A glutamine on a helix of the target, a MOSC domain-containing protein from Archaea, lay at the heart of the binding site. Beside it ran a nonpolar patch of leucines, alanines and prolines, with lysine and arginine side chains at the margins.

Target sequence: MTETDDLIEGQILLLTAAKASVPPERLPDLVDRAQTLLAPRRERYRREFERAYTDADREMFLVNWGHWDDLGEELELTERETAAVRRAHEEQVRRIGRRQDREGEFETAFEIREPVLIGR

Starting design, an 80-residue minibinder: MSKSSKGEKEEEKREARESVESFVSQFREFDFDGSDEGIEIMREAFDAAEEFIDSLPLSEAEKAYYKLLLKGVRALKGIR

A model of the two together, with the target as the first chain:
């Protein structure tokens, strides 16, 4: 219910929480905390990074390796928590790729960059 | 810190139980996308949750109990 029309679909959050071994209620909180940091930076991201996908609800940016580690440090997250949030973004982007018939494109991009979803 | 290791283990077990009960509850209440892709994602999520249960600091009997609960939810949701 709370996950409909959200940045990251509820079933992706549930999948990610299970795979990352984090409590399933914690991951949505961590994702929300990251969005609180990211939303004010949306214009900066549009200037600095490639925007590889956009729709009515969100934009996806391709950032350099290590970017999530920097975000995790700013958010005062553990390495496990940071990896979980990064994975939630990656899993959601993979689902977007499958629906847009761009899975191969995104897999290639992820060889050298990381995805960041920012809500509109 | 020379705190009792027994007390730390019981705290760890309590947290593990709360986590898995939360997973069972969320799987039970979640209204997932019924498309072929949505079902596949949920199947993967159930598989991952069973592996998570296996990793917990719980007895084999408790792990079996929680896996049985999760399998019941899985069957109710129609996920193979």

The binder's first helix lay against the target's L14 and P24, the following loop met the glutamine, Q11, and the second helix covered the target's Q11, L15, K19 and R95. All structures and outcomes here were computed from predicted interfaces, not measured. Each candidate was built from and compared with the best design so far, called the parent.

## Candidate 1

Binding was evaluated for S to A at position 22 and F to L at position 30, which together helped predicted binding. In the first helix, A22 still rested on the target's P24 but gave up serine's hydrogen bond to E25. In the loop, L30 kept the contacts with the target's G10 and Q11, and the binder's F32 newly settled against Q11. A smaller residue at 30 may have made room for it, though neither mutation was tested alone. Both were carried forward.

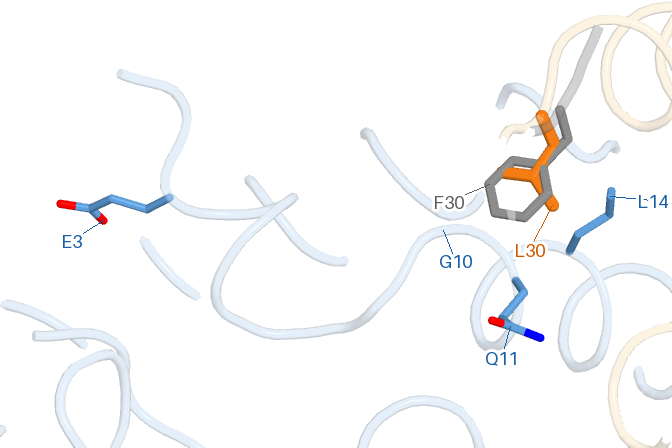
F to L at position 30 beside target E3, G10, Q11 and L14, with the old side chain gray, the new one orange and the target's residues blue. Dashes in these pictures mark polar contacts in a single prediction; the text follows the consensus of the predictions, so the two can differ.

## Candidate 2

With A to D at position 22, L to I at 30 and F to Y at 32 installed, the binder was predicted to be far inferior. The parent's residues had touched the target's P24, G10 and Q11, whereas no replacement held a stable contact. Placing a charge against proline or reshaping the loop could each have contributed. The parent was retained.

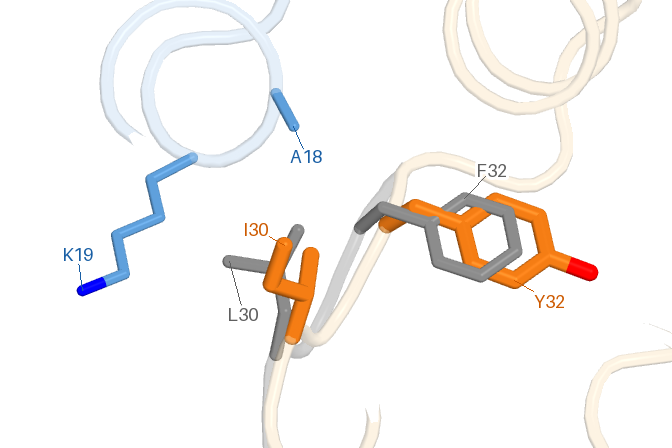
L to I at position 30 and F to Y at 32 near target A18 and K19, with the old binder laid onto the new pose.

## Candidate 3

Next came G to V at position 38 and I to A at 41, both in the second helix. The prediction was greatly reduced binding. In the parent, G38 made a backbone hydrogen bond to the target's Q11, and I41 nestled among Q11, I12, L15 and R95. The candidate could not be placed reliably on the target, so crowding by valine and a cavity left by alanine remained conjectures. It was discarded.

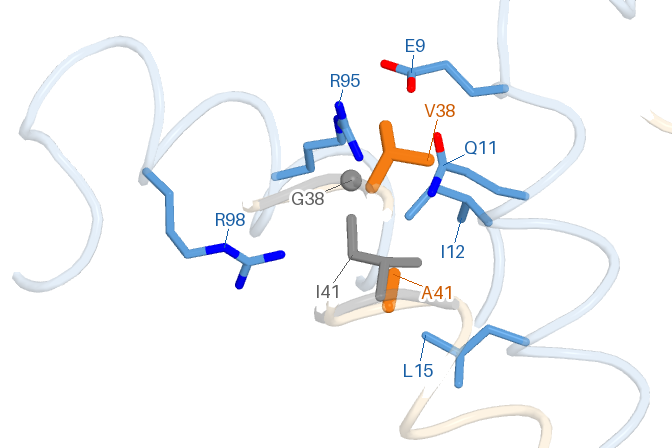
I to A at position 41 and G to V at 38, laid onto the parent's pose, with target E9, Q11, I12, L15, R95 and R98.

## Candidate 4

Binding was evaluated for S to T at position 19, which helped in the model. Both side chains, in the first helix, only grazed the target's P23 and P24. Threonine added a methyl group, but the contacts did not explain the gain. This candidate became the parent.

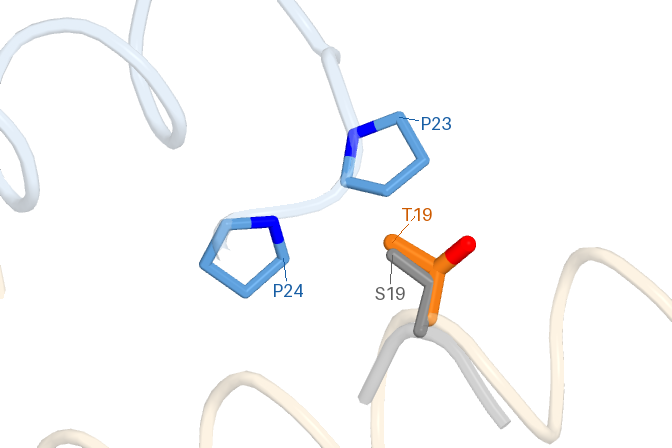
S to T at position 19 beside target P23 and P24.

## Candidate 5

With A to I at position 22 installed, the design was expected to be an inferior binder. Isoleucine touched the target's P24 just as alanine had, but the binder's I41 lost contact with the target's L15. The extra bulk may have shifted the binder enough to loosen its second helix. Alanine stayed.

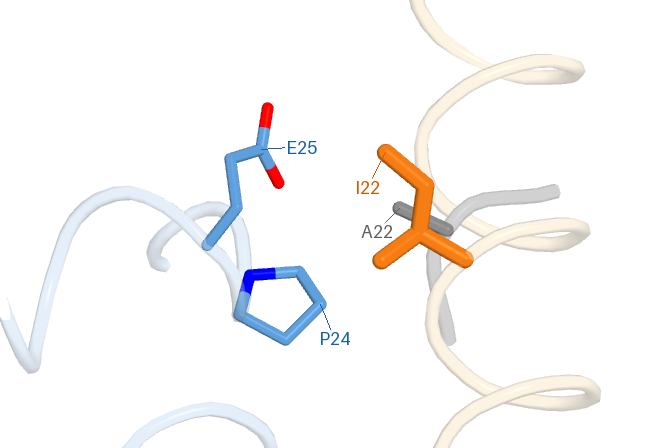
A to I at position 22 beside target P24 and E25.

## Candidate 6

For I to W at position 41, the prediction was sharply reduced binding. Tryptophan kept the target's Q11, I12 and R95 but lost L15. The binder's E37 also stopped packing against R95, and its E44 against L15 and K19. The broad ring probably fitted poorly where isoleucine had sat, displacing its neighbours along the helix. The mutation was dropped.

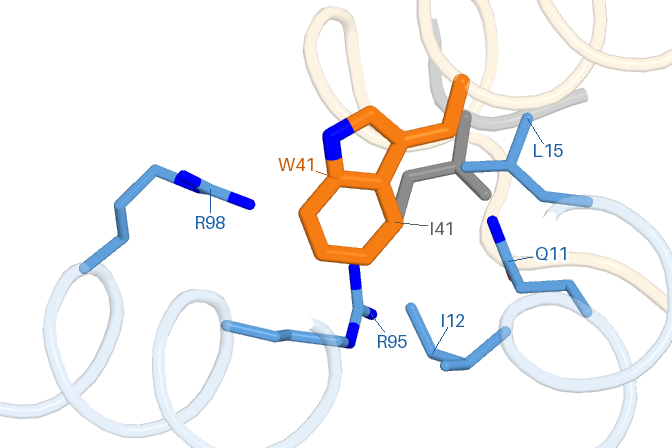
I to W at position 41 among target Q11, I12, L15, R95 and R98.

## Candidate 7

Binding was evaluated for I to S at position 41, which hurt predicted binding badly. Serine exchanged all of isoleucine's packing for a hydrogen bond to the target's R95. The binder's D33 lost its backbone hydrogen bond to Q11 and its salt bridge with R95, and its E44 left the target's L15. A new polar bond apparently could not repay the loss of buried nonpolar surface. Isoleucine was kept.

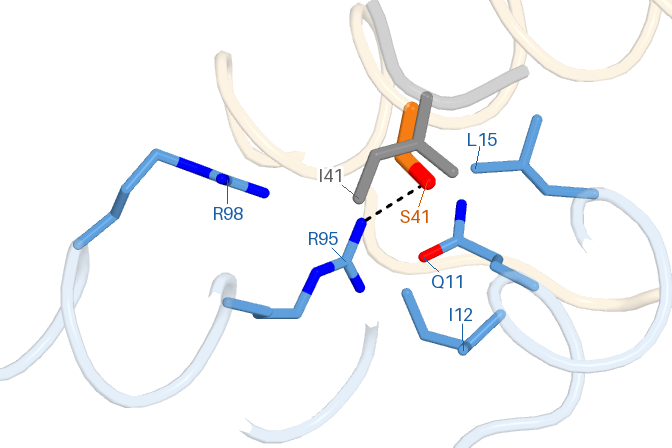
I to S at position 41 among target Q11, I12, L15, R95 and R98.

## Candidate 8

With G to P at position 34 and E to R at both 37 and 44 installed, the modelled binder was far inferior. In the parent's second helix, E37 formed salt bridges with the target's R95 and R98, and E44 with its K19. The candidate docked differently: R37 hydrogen-bonded to the backbone of the target's S21, close to the like-charged R80, while R44 met the target's P23 and P24 and paired with E25. Loop position 34 had no stable contact before or after. Charge repulsion plausibly drove the move, although proline could also have altered the loop. The parent stood.

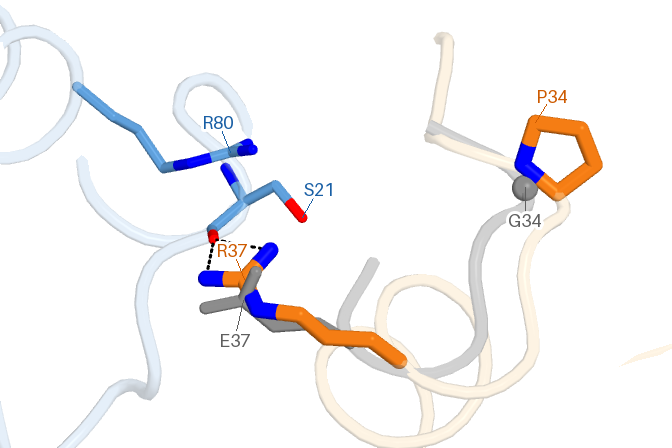
E to R at position 37 and G to P at 34 with target S21 and R80, the old binder laid onto the new pose.

## Candidate 9

A to I at position 45 was examined, and the prediction was much weaker binding. Alanine, in the second helix, had touched only the target's L15. Isoleucine reached Q11 and L14 as well, and the binder's E40 gained a salt bridge with the target's R98. In the binder's loop, however, L30 left the target's G10, F32 left Q11, and D33 lost its backbone hydrogen bond to Q11. The local gain seemed to come at the loop's expense, and alanine was retained.

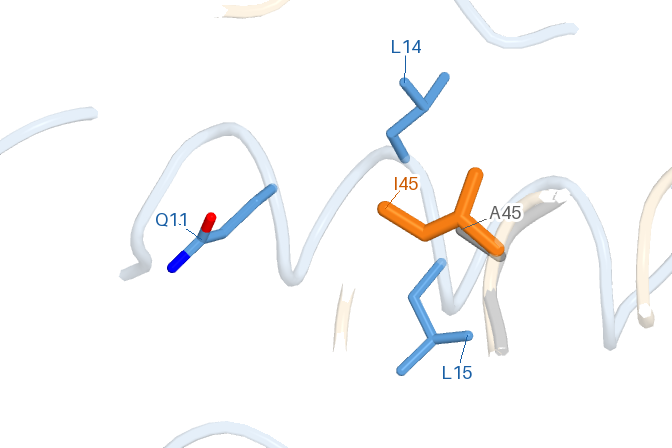
A to I at position 45 beside target Q11, L14 and L15.

## Candidate 10

Binding was evaluated for L to I at position 30 and E to L at 44, which hurt computed binding. The binder changed pose, moving residue 30 from the target's G10 and Q11 to K19, and residue 44 from the target's L15 and K19 to P24. Leucine could not form the salt bridge with K19, which may have helped hold the original orientation. Neither mutation was kept.

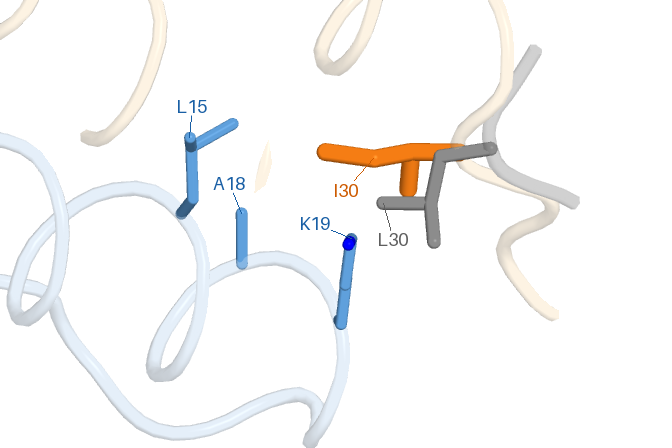
L to I at position 30 near target L15, A18 and K19, with the old binder laid onto the new pose.

## Candidate 11

With T to S at position 19 and F to H at 32 installed, the design was predicted to be a much poorer binder. S19 lost the light touch on the target's prolines, and H32 only brushed Q11, where phenylalanine had packed. The binder's L30 gained the target's L14, but D33 lost its backbone bond to Q11, and I41 and E44 both left the target's L15. Undoing an earlier gain and making the loop's ring more polar may both have mattered. The parent was unchanged.

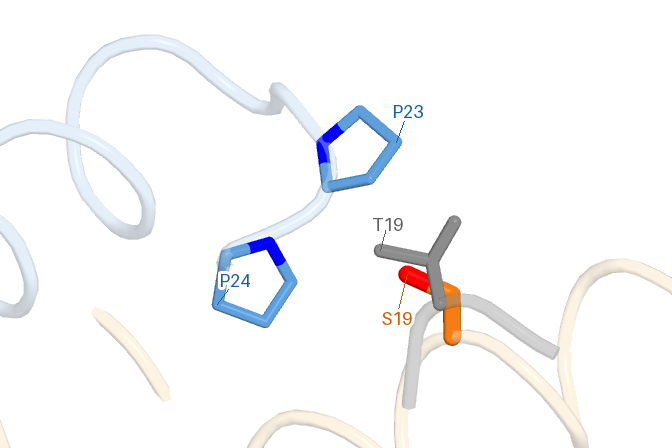
T to S at position 19 beside target P23 and P24.

## Candidate 12

For A to K at position 48, the prediction was greatly reduced binding. Alanine, in the second helix, had sat against the target's A18 and K19. Lysine instead met the target's L14 and P24 in a different pose. A long, positive side chain probably suited neither the close fit nor the neighbouring target lysine. It was rejected.

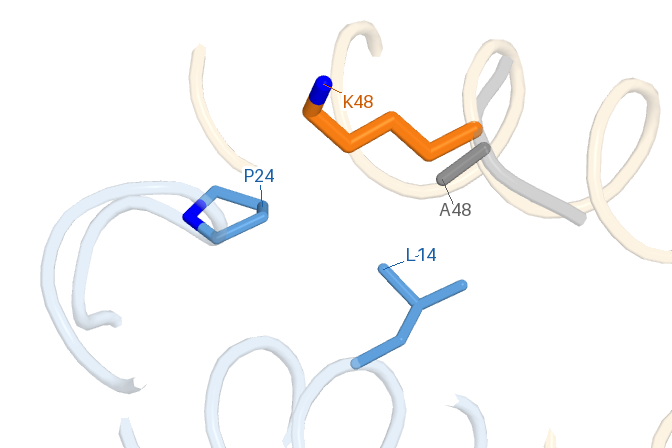
A to K at position 48 near target L14 and P24, with the old binder laid onto the new pose.

## Candidate 13

Binding was evaluated for Q to R at position 26, L to Q at 30 and G to A at 72, which together helped predicted binding. In the first helix, Q26 had touched only the target's P24. Arginine added packing against L14 and a hydrogen bond to the backbone of G10, as suits a long carbon chain with a polar tip. Q30 kept the target's G10 and Q11 and also reached L14, although the binder's D33 lost its backbone bond to Q11. Position 72 had no stable target contact in either form, but alanine may have steadied the third helix. The contributions could not be separated, and all three mutations entered the parent.

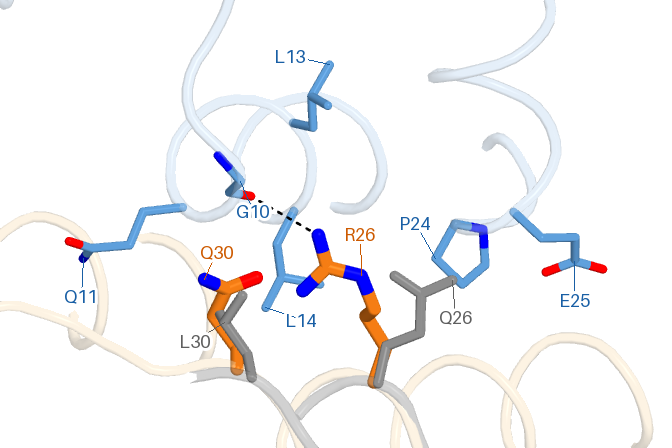
Q to R at position 26 and L to Q at 30 with target G10, Q11, L13, L14, P24 and E25.

## Candidate 14

With I to S at position 41 and F to M at 52 installed, the binder was inferior in the model. Serine touched the target's Q11 and hydrogen-bonded to R95, but gave up I12 and L15. Farther along the second helix, methionine met the target's S21 as phenylalanine had, while the binder's T19 lost contact with the target's P23. Given candidate 7, serine was the likelier cause. Both mutations were dropped.

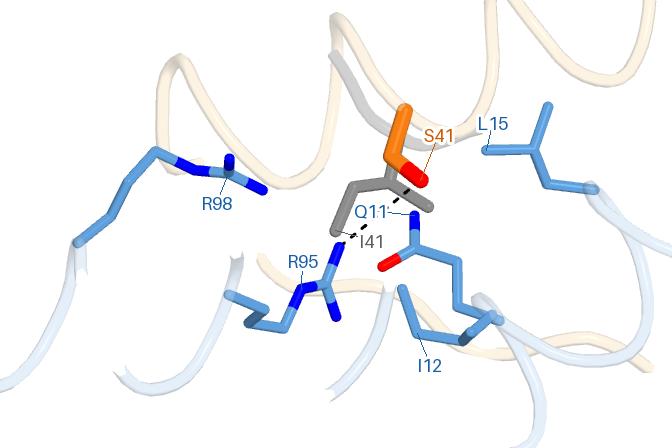
I to S at position 41 with target Q11, I12, L15, R95 and R98.

## Candidate 15

Next came F to I at position 23, R to W at 26 and F to Y at 32. The prediction was sharply reduced binding. In the first helix, F23 had spanned the target's L14, A17, A18 and P24, but isoleucine reached only P24. W26 spread over the target's L13, L14, A17, P24 and P28 without arginine's hydrogen bond to G10, and Y32 merely grazed Q11. The binder's T19 and A48 also lost the target's P23 and K19, respectively. Tryptophan's wider reach apparently did not offset these losses, and the parent stood.

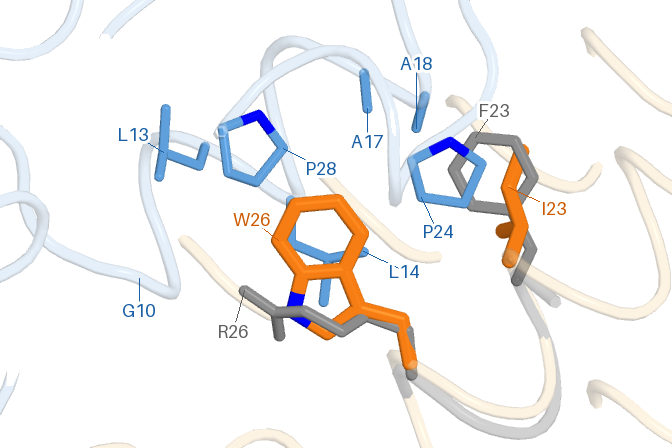
R to W at position 26 and F to I at 23 with target G10, L13, L14, A17, A18, P24 and P28.

## Candidate 16

Binding was evaluated for E to K at position 44, A to F at 48 and F to A at 52, which hurt predicted binding severely. In the parent, E44 paired with the target's K19, A48 lay against A18 and K19, and F52 against S21. No dependable placement emerged for the candidate, so repulsion at 44, crowding at 48 and lost packing at 52 were only possible explanations. It was discarded.

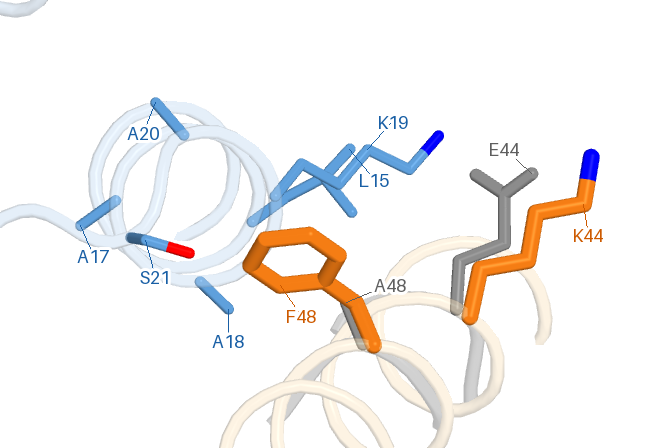
A to F at position 48 and E to K at 44, laid onto the parent's pose, with target L15, A17, A18, K19, A20 and S21.

## What the predictions favored

The best design was candidate 13, which carried T19, A22, R26, Q30 and A72 and was predicted to bind far better than the start, with a confidently modelled interface.

Final sequence: MSKSSKGEKEEEKREARETVEAFVSRFREQDFDGSDEGIEIMREAFDAAEEFIDSLPLSEAEKAYYKLLLKAVRALKGIR

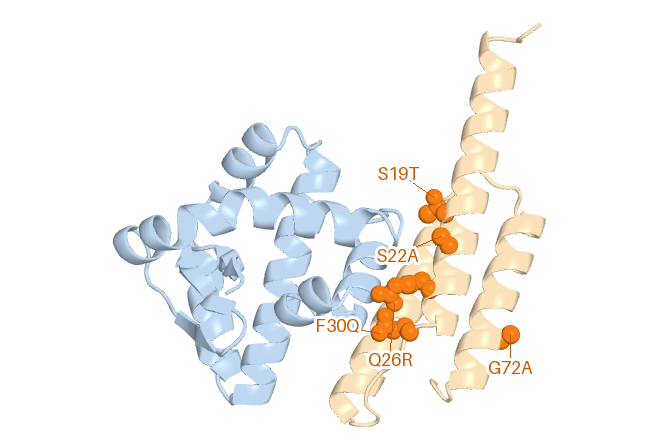
The final complex, with the target pale blue, the binder pale orange and the side chains that differ from the start as orange spheres.

On the binder's first helix, the predictions favored threonine at 19 and a small residue at 22 beside the target's prolines, with F23 and F27 covering the nonpolar surface around L14. The best design also placed long polar side chains, R26 and Q30, against the target's G10 and L14, and F32 against Q11, though these were never tested singly.

On the second helix, the predictions favored a medium-sized nonpolar residue at 41, where isoleucine outperformed both tryptophan and serine. They also favored keeping G38, A45 and A48 small where the helix lay close to the target. The acidic D33, E37 and E44 complemented the target's R95, R98 and K19.

The changes to avoid were added bulk at the small positions, loss of the phenylalanines at 23 and 32, and removal or reversal of the charges at 37 and 44, although several of these appeared only in combination. New contacts at one position did not by themselves improve predicted binding, particularly when the packing around the target's Q11 and L15 suffered.